User: The target is a DUF4878 domain-containing protein from Chitinophaga: MKYLILFCFTLLVTNCDAQTSPVNVVKEYLSAIDSFDYVKAKKLLILNDNNLKSLQNIKKASDSMTPSKRAKYLSNKKVYHFKEEKVSAETAKIIATNNQGDFTVAIVFNLKKVGNKWLINDYTSDI
The starting minibinder is: MSDDYSDDEIAAAAREIYREYPKTRLTELEIAFYIYAKIVQGSSIEEALAKIRAAADSGDEDALDGPAFPLDFEKLAELKRKLQ
Where do they meet?

Expert: The target offers hydrophobic helix residues (Leu30, Ile33, Ile58) beside strand residues (Val105, Ile107, Tyr123), with Phe103 and Ile127 on loops. All structures and binding changes here are computed, not measured in the lab. Each round mutates the reference, meaning the best binder so far.

User: Can I order p.Gly66Leu with p.Leu76Val without losing binding?

Expert: No, predicted binding drops. In the reference, helical Gly66 grazes target Ser125, and Leu76 rests against target Phe103 and Ile127. Shorter valine may not reach them, but the variant has no reliable pose to check.

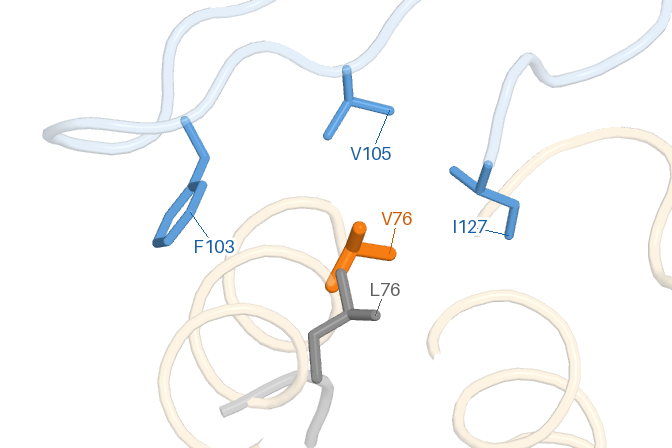
p.Leu76Val near target Phe103, Val105 and Ile127, with the old side chain gray, the new orange and target residues blue. The close-ups each come from a single predicted structure, whose polar contacts are dashed; the text follows the consensus of the predictions, so the two can differ.

User: Is p.Phe33Leu with p.Phe69Glu and p.Phe73Ile a downgrade?

Expert: Yes, a large predicted downgrade, with no dependable pose. Binder Phe33 contacts target Ile127, and Phe73 meets target Asn98, Gln100, Phe103 and Val105. The binder's loop residue Phe69 sits among target Leu30, Ile33, Ile58, Ile107 and Tyr123, where a charge is probably costly.

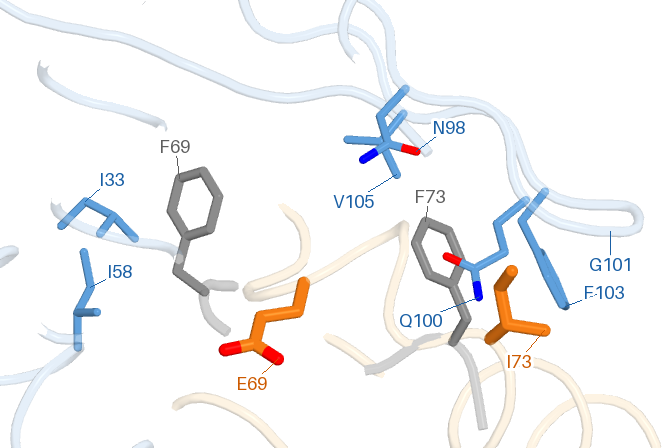
p.Phe69Glu and p.Phe73Ile on the earlier pose, near target Ile33, Ile58 and Phe103.

User: Does p.Phe33Leu with p.Phe73Tyr give better affinity?

Expert: No, predicted affinity is far poorer, and placement is uncertain. Leucine removes a ring beside target Ile127, while tyrosine adds a hydroxyl near target Val105. Either could be responsible.

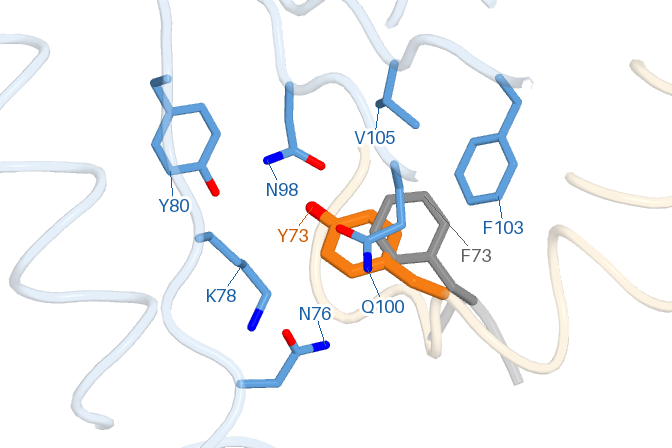
p.Phe73Tyr near target Asn98, Phe103 and Val105.

User: Predict the consequence of p.Gly66Ala, p.Glu74Met and p.Leu76Ile together.

Expert: Probably much weaker engagement, and no clear pose emerges. Methionine cannot keep Glu74's salt bridge to target Lys72, and isoleucine's branching may fit target Phe103 and Ile127 poorly. Alanine's share is unknown.

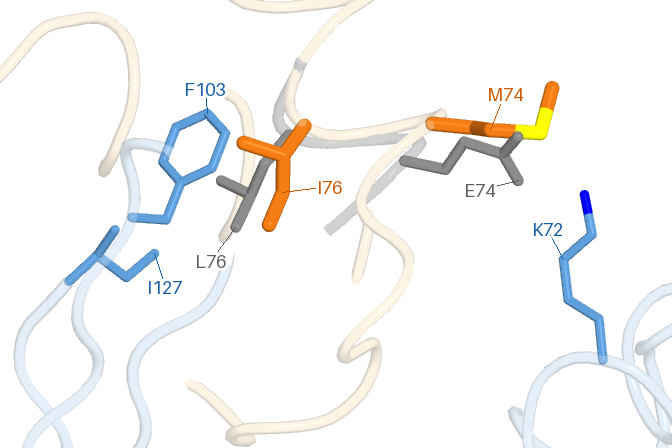
p.Glu74Met and p.Leu76Ile on the earlier pose, near target Lys72, Phe103 and Ile127.

User: How does p.Phe73Tyr with p.Ala77Gly affect recognition?

Expert: Predicted recognition suffers, leaving the pose unresolved. Besides tyrosine's added hydroxyl, glycine removes Ala77's methyl from target Phe103 and may loosen the binder's fifth helix.

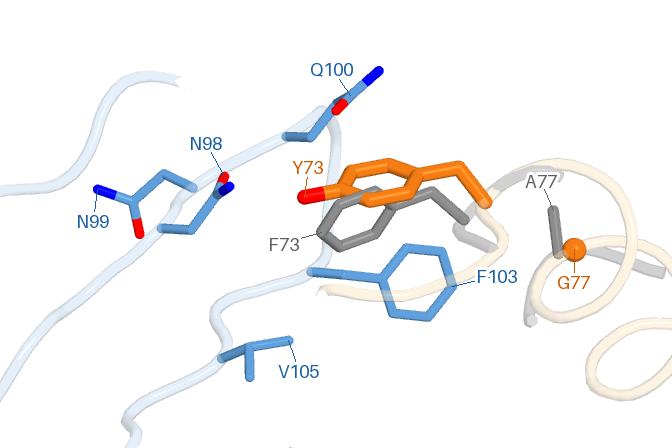
p.Phe73Tyr and p.Ala77Gly on the earlier pose, near target Asn98, Gln100 and Phe103.

User: Can I order p.Phe33Tyr with p.Leu76Lys and keep binding?

Expert: No, binding likely drops sharply, and the complex is poorly defined. Both original side chains touch target Ile127, and Leu76 also meets target Phe103. A hydroxyl and a charge plausibly suit that greasy surface badly.

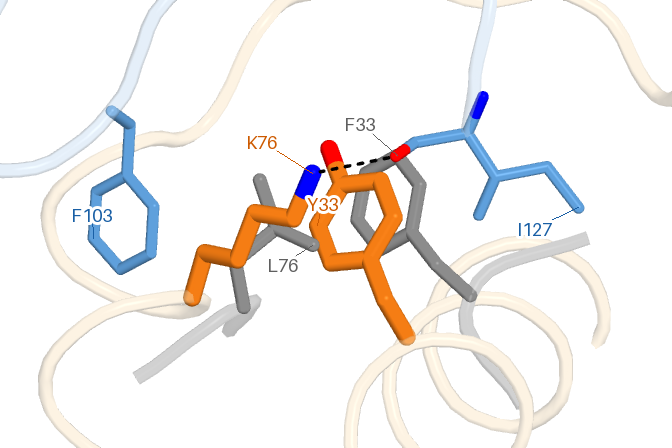
p.Leu76Lys and p.Phe33Tyr near target Phe103 and Ile127.

User: Should p.Gln41Ala with p.Phe69Trp and p.Phe73Leu count as a downgrade?

Expert: Yes, a predicted downgrade, without a trustworthy pose. Alanine shortens a side chain lying against target Asn57, tryptophan may crowd the pocket around target Ile58, and leucine offers target Phe103 less surface. Their effects cannot be separated.

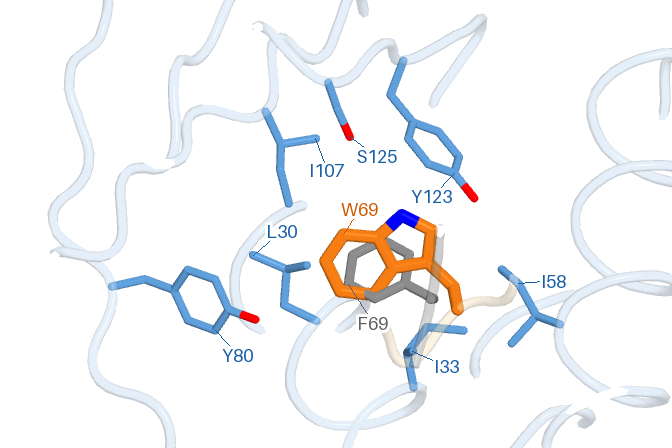
p.Phe69Trp near target Leu30, Ile33, Ile58 and Tyr123.

User: Does p.Glu30Lys with p.Phe33Trp raise affinity?

Expert: Yes, predicted affinity is better. In the binder's second helix, Glu30 sits near the like charge of target Asp126, whereas lysine forms a salt bridge with it. Tryptophan keeps the contact with target Ile127 using a larger ring. Either may contribute, and both enter the reference.

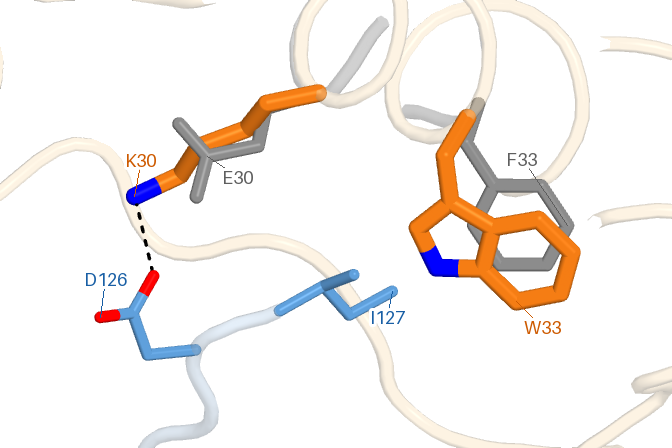
p.Glu30Lys and p.Phe33Trp near target Asp126 and Ile127.

User: What does p.Phe73Tyr with p.Lys80Ala do to engagement?

Expert: Probably weaker engagement, with uncertain docking. Alanine gives up Lys80's salt bridge to target Asp102 and its reach across target Phe103. Tyrosine at binder position 73 again appears in a losing combination, which is suggestive but does not isolate it.

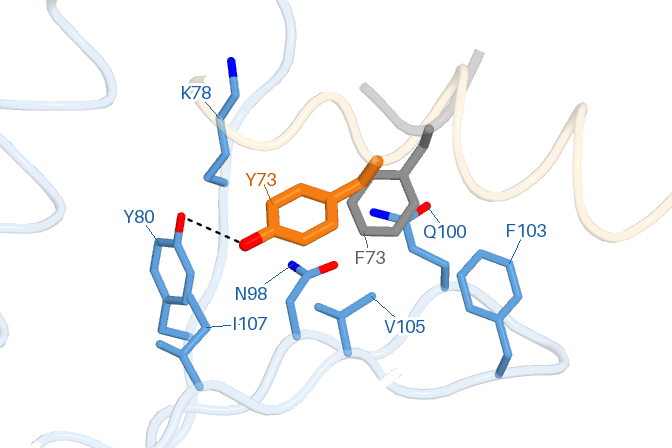
p.Phe73Tyr near target Lys78, Asn98, Phe103 and Val105.

User: Help me understand how p.Val40Leu with p.Phe69Ser affects recognition.

Expert: Recognition suffers in the prediction. Leucine still touches target Ala61, but small, polar serine keeps none of Phe69's hydrophobic contacts, the likelier cause. The binder shifts, and its Pro70 leaves target Ala61 and Ser62.

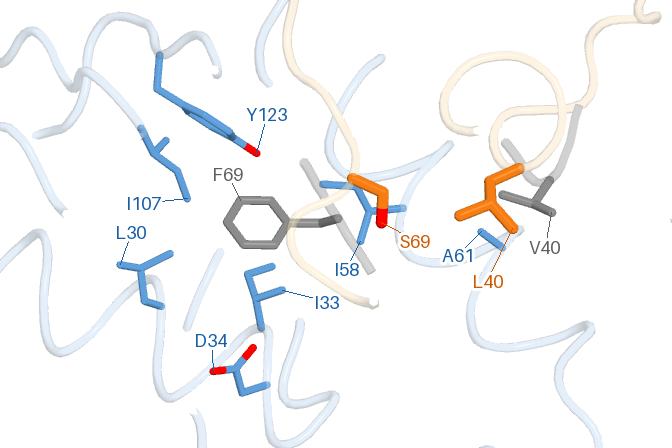
p.Phe69Ser and p.Val40Leu near target Ile33, Ile58 and Ala61.

User: Is it safe for binding to order p.Phe69Gly, p.Ala77Gly and p.Lys80Ile together?

Expert: No, binding likely falls steeply, and no convincing pose remains. The glycines remove side chains from the target's Ile58 pocket and Phe103, while isoleucine cannot pair with target Asp102.

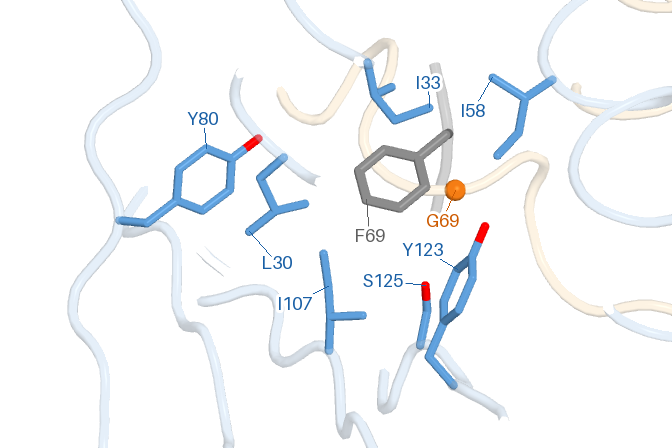
p.Phe69Gly near target Leu30, Ile33, Ile58 and Ile107.

User: Is p.Gly66Gln a downgrade?

Expert: No, a predicted upgrade, and it joins the reference. Glycine only brushes target Ser125, whereas glutamine hydrogen-bonds to it through its own backbone. Glutamine may steady the binder's fourth helix, though the side chain's role is unclear.

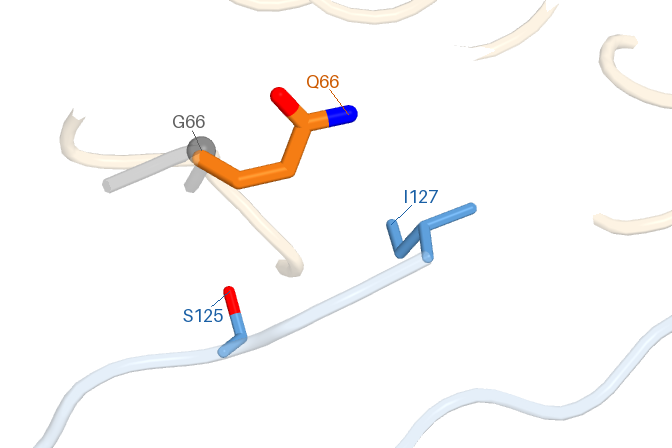
p.Gly66Gln near target Ser125 and Ile127.

User: Does p.Phe69Tyr with p.Leu71Gln improve affinity?

Expert: No, predicted affinity is about equal, so the reference stays. The binder shifts, with tyrosine meeting target Ser54, Asn57 and Ile58. Glutamine trades Leu71's packing on target Asn98 and Val105 for Met65 and Tyr73. New backbone bonds to target Ser125 and Lys78 may offset losses such as the salt bridge to target Asp126.

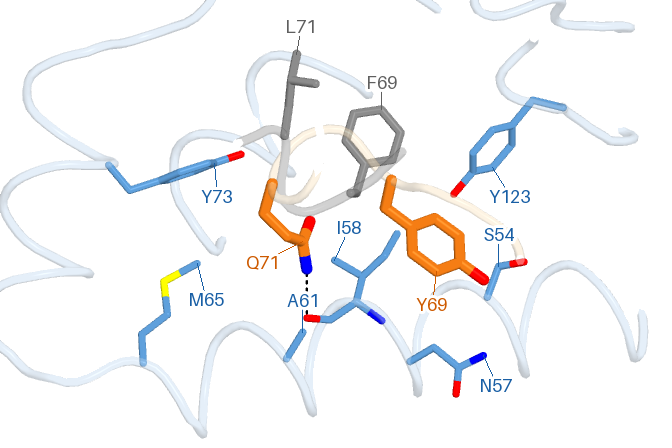
p.Phe69Tyr and p.Leu71Gln near target Asn57, Ile58, Met65 and Tyr73.

User: Predict how p.Gln41Arg changes engagement.

Expert: Probably much weaker engagement. Arginine still touches target Asn57, but the binder moves, its Gln66 losing target Ser125 and its Leu71 losing target Val105. Added bulk or positive charge near target Lys60 might cause this.

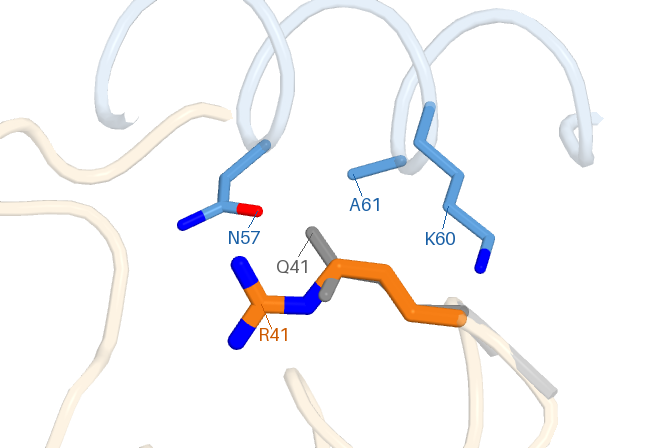
p.Gln41Arg near target Asn57, Lys60 and Ala61, with the old binder laid onto the new pose.

User: What is the effect of p.Asp72Arg on recognition?

Expert: Predicted recognition suffers. The binder's loop residue Asp72 pairs with target Lys69, while arginine merely skims target Ala61. Reversing the charge probably drives the accompanying shift, which also breaks bonds to target Asp126 and Ser125.

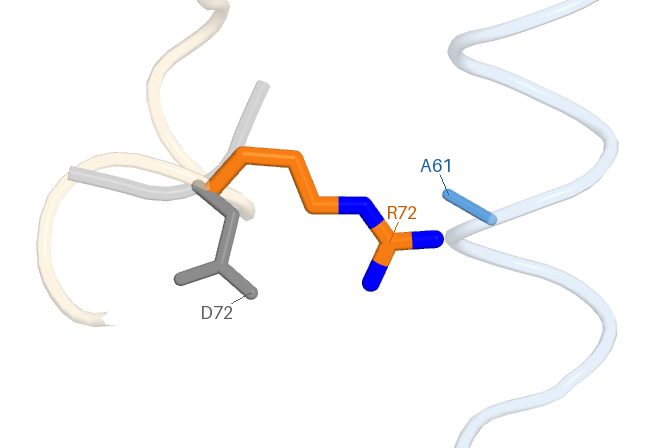
p.Asp72Arg near target Ala61, with the old binder laid onto the new pose.

User: Can I order p.Ala11Val, p.Val40Ser and p.Pro67Gly without losing binding?

Expert: Yes, binding is predicted to improve, and all three enter the reference. Position 11 has no steady target contact before or after. Ser40 trades packing and a backbone bond at target Ala61 for a light touch on Ser64, and position 67 moves from grazing target Ser125 and Ile127 to grazing Asn57.

Those contacts hardly explain the gain, but the shifted pose may. Binder Thr27 now bonds to the backbone of target Ile127, and binder Lys30 swaps its salt bridge for the backbone of target Ser125.

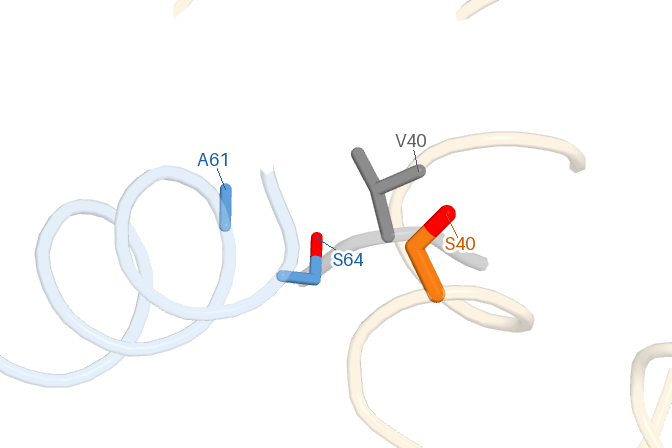
p.Val40Ser near target Ala61 and Ser64.

User: Would p.Ala77Lys be a downgrade?

Expert: Yes, a predicted downgrade, so the reference stays. Both residues touch target Phe103, and binder Gln66 gains contact with target Ser54, so the contacts leave the loss unexplained.

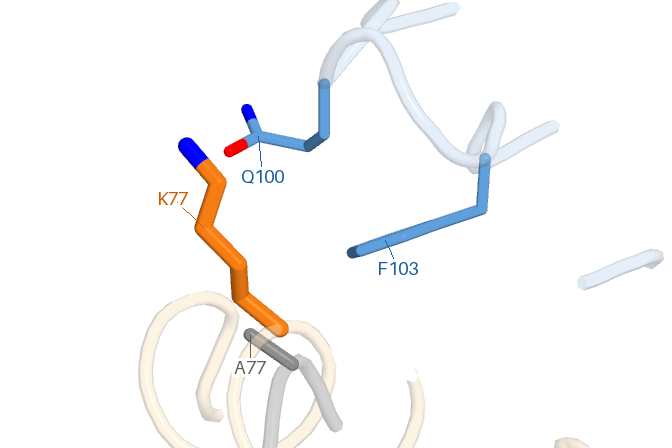
p.Ala77Lys near target Gln100 and Phe103.

User: Which design is best overall?

Expert: The one carrying p.Ala11Val, p.Glu30Lys, p.Phe33Trp, p.Val40Ser, p.Gly66Gln and p.Pro67Gly. Its modelled interface is confident, and its predicted binding is far better than at the start.
Its sequence is: MSDDYSDDEIVAAAREIYREYPKTRLTELKIAWYIYAKISQGSSIEEALAKIRAAADSGDEDALDQGAFPLDFEKLAELKRKLQ

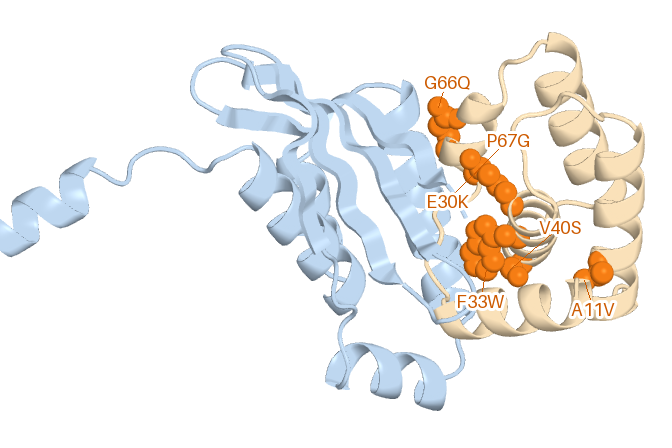
The final complex, with the target pale blue, the binder pale orange and side chains that differ from the start as orange spheres.

User: What does this target want from a binder?

Expert: The predictions favor a hydrophobic core on the binder: Phe69 against target Ile58, Ile107 and Tyr123, Phe73 by target Val105, Leu29 and Leu76 on target Phe103 and Ile127, and Trp33 on target Ile127. Most evidence here comes from combined mutations, and Tyr69 is tolerated alongside Gln71.

Around that core, they favor binder Asp72 and Glu74 facing target Lys69 and Lys72, Lys30 near the target's C-terminal residues, Lys80 by target Asp102, glutamines at 41 and 66, and alanine at 77. Binder Ser40 and Gly67 are supported only together with Val11.

The clearest things to avoid are binder Arg41, Arg72 and Lys77, each of which lowers predicted binding alone. Combinations that shrink or charge the hydrophobic core, or replace binder Phe73, also fare poorly.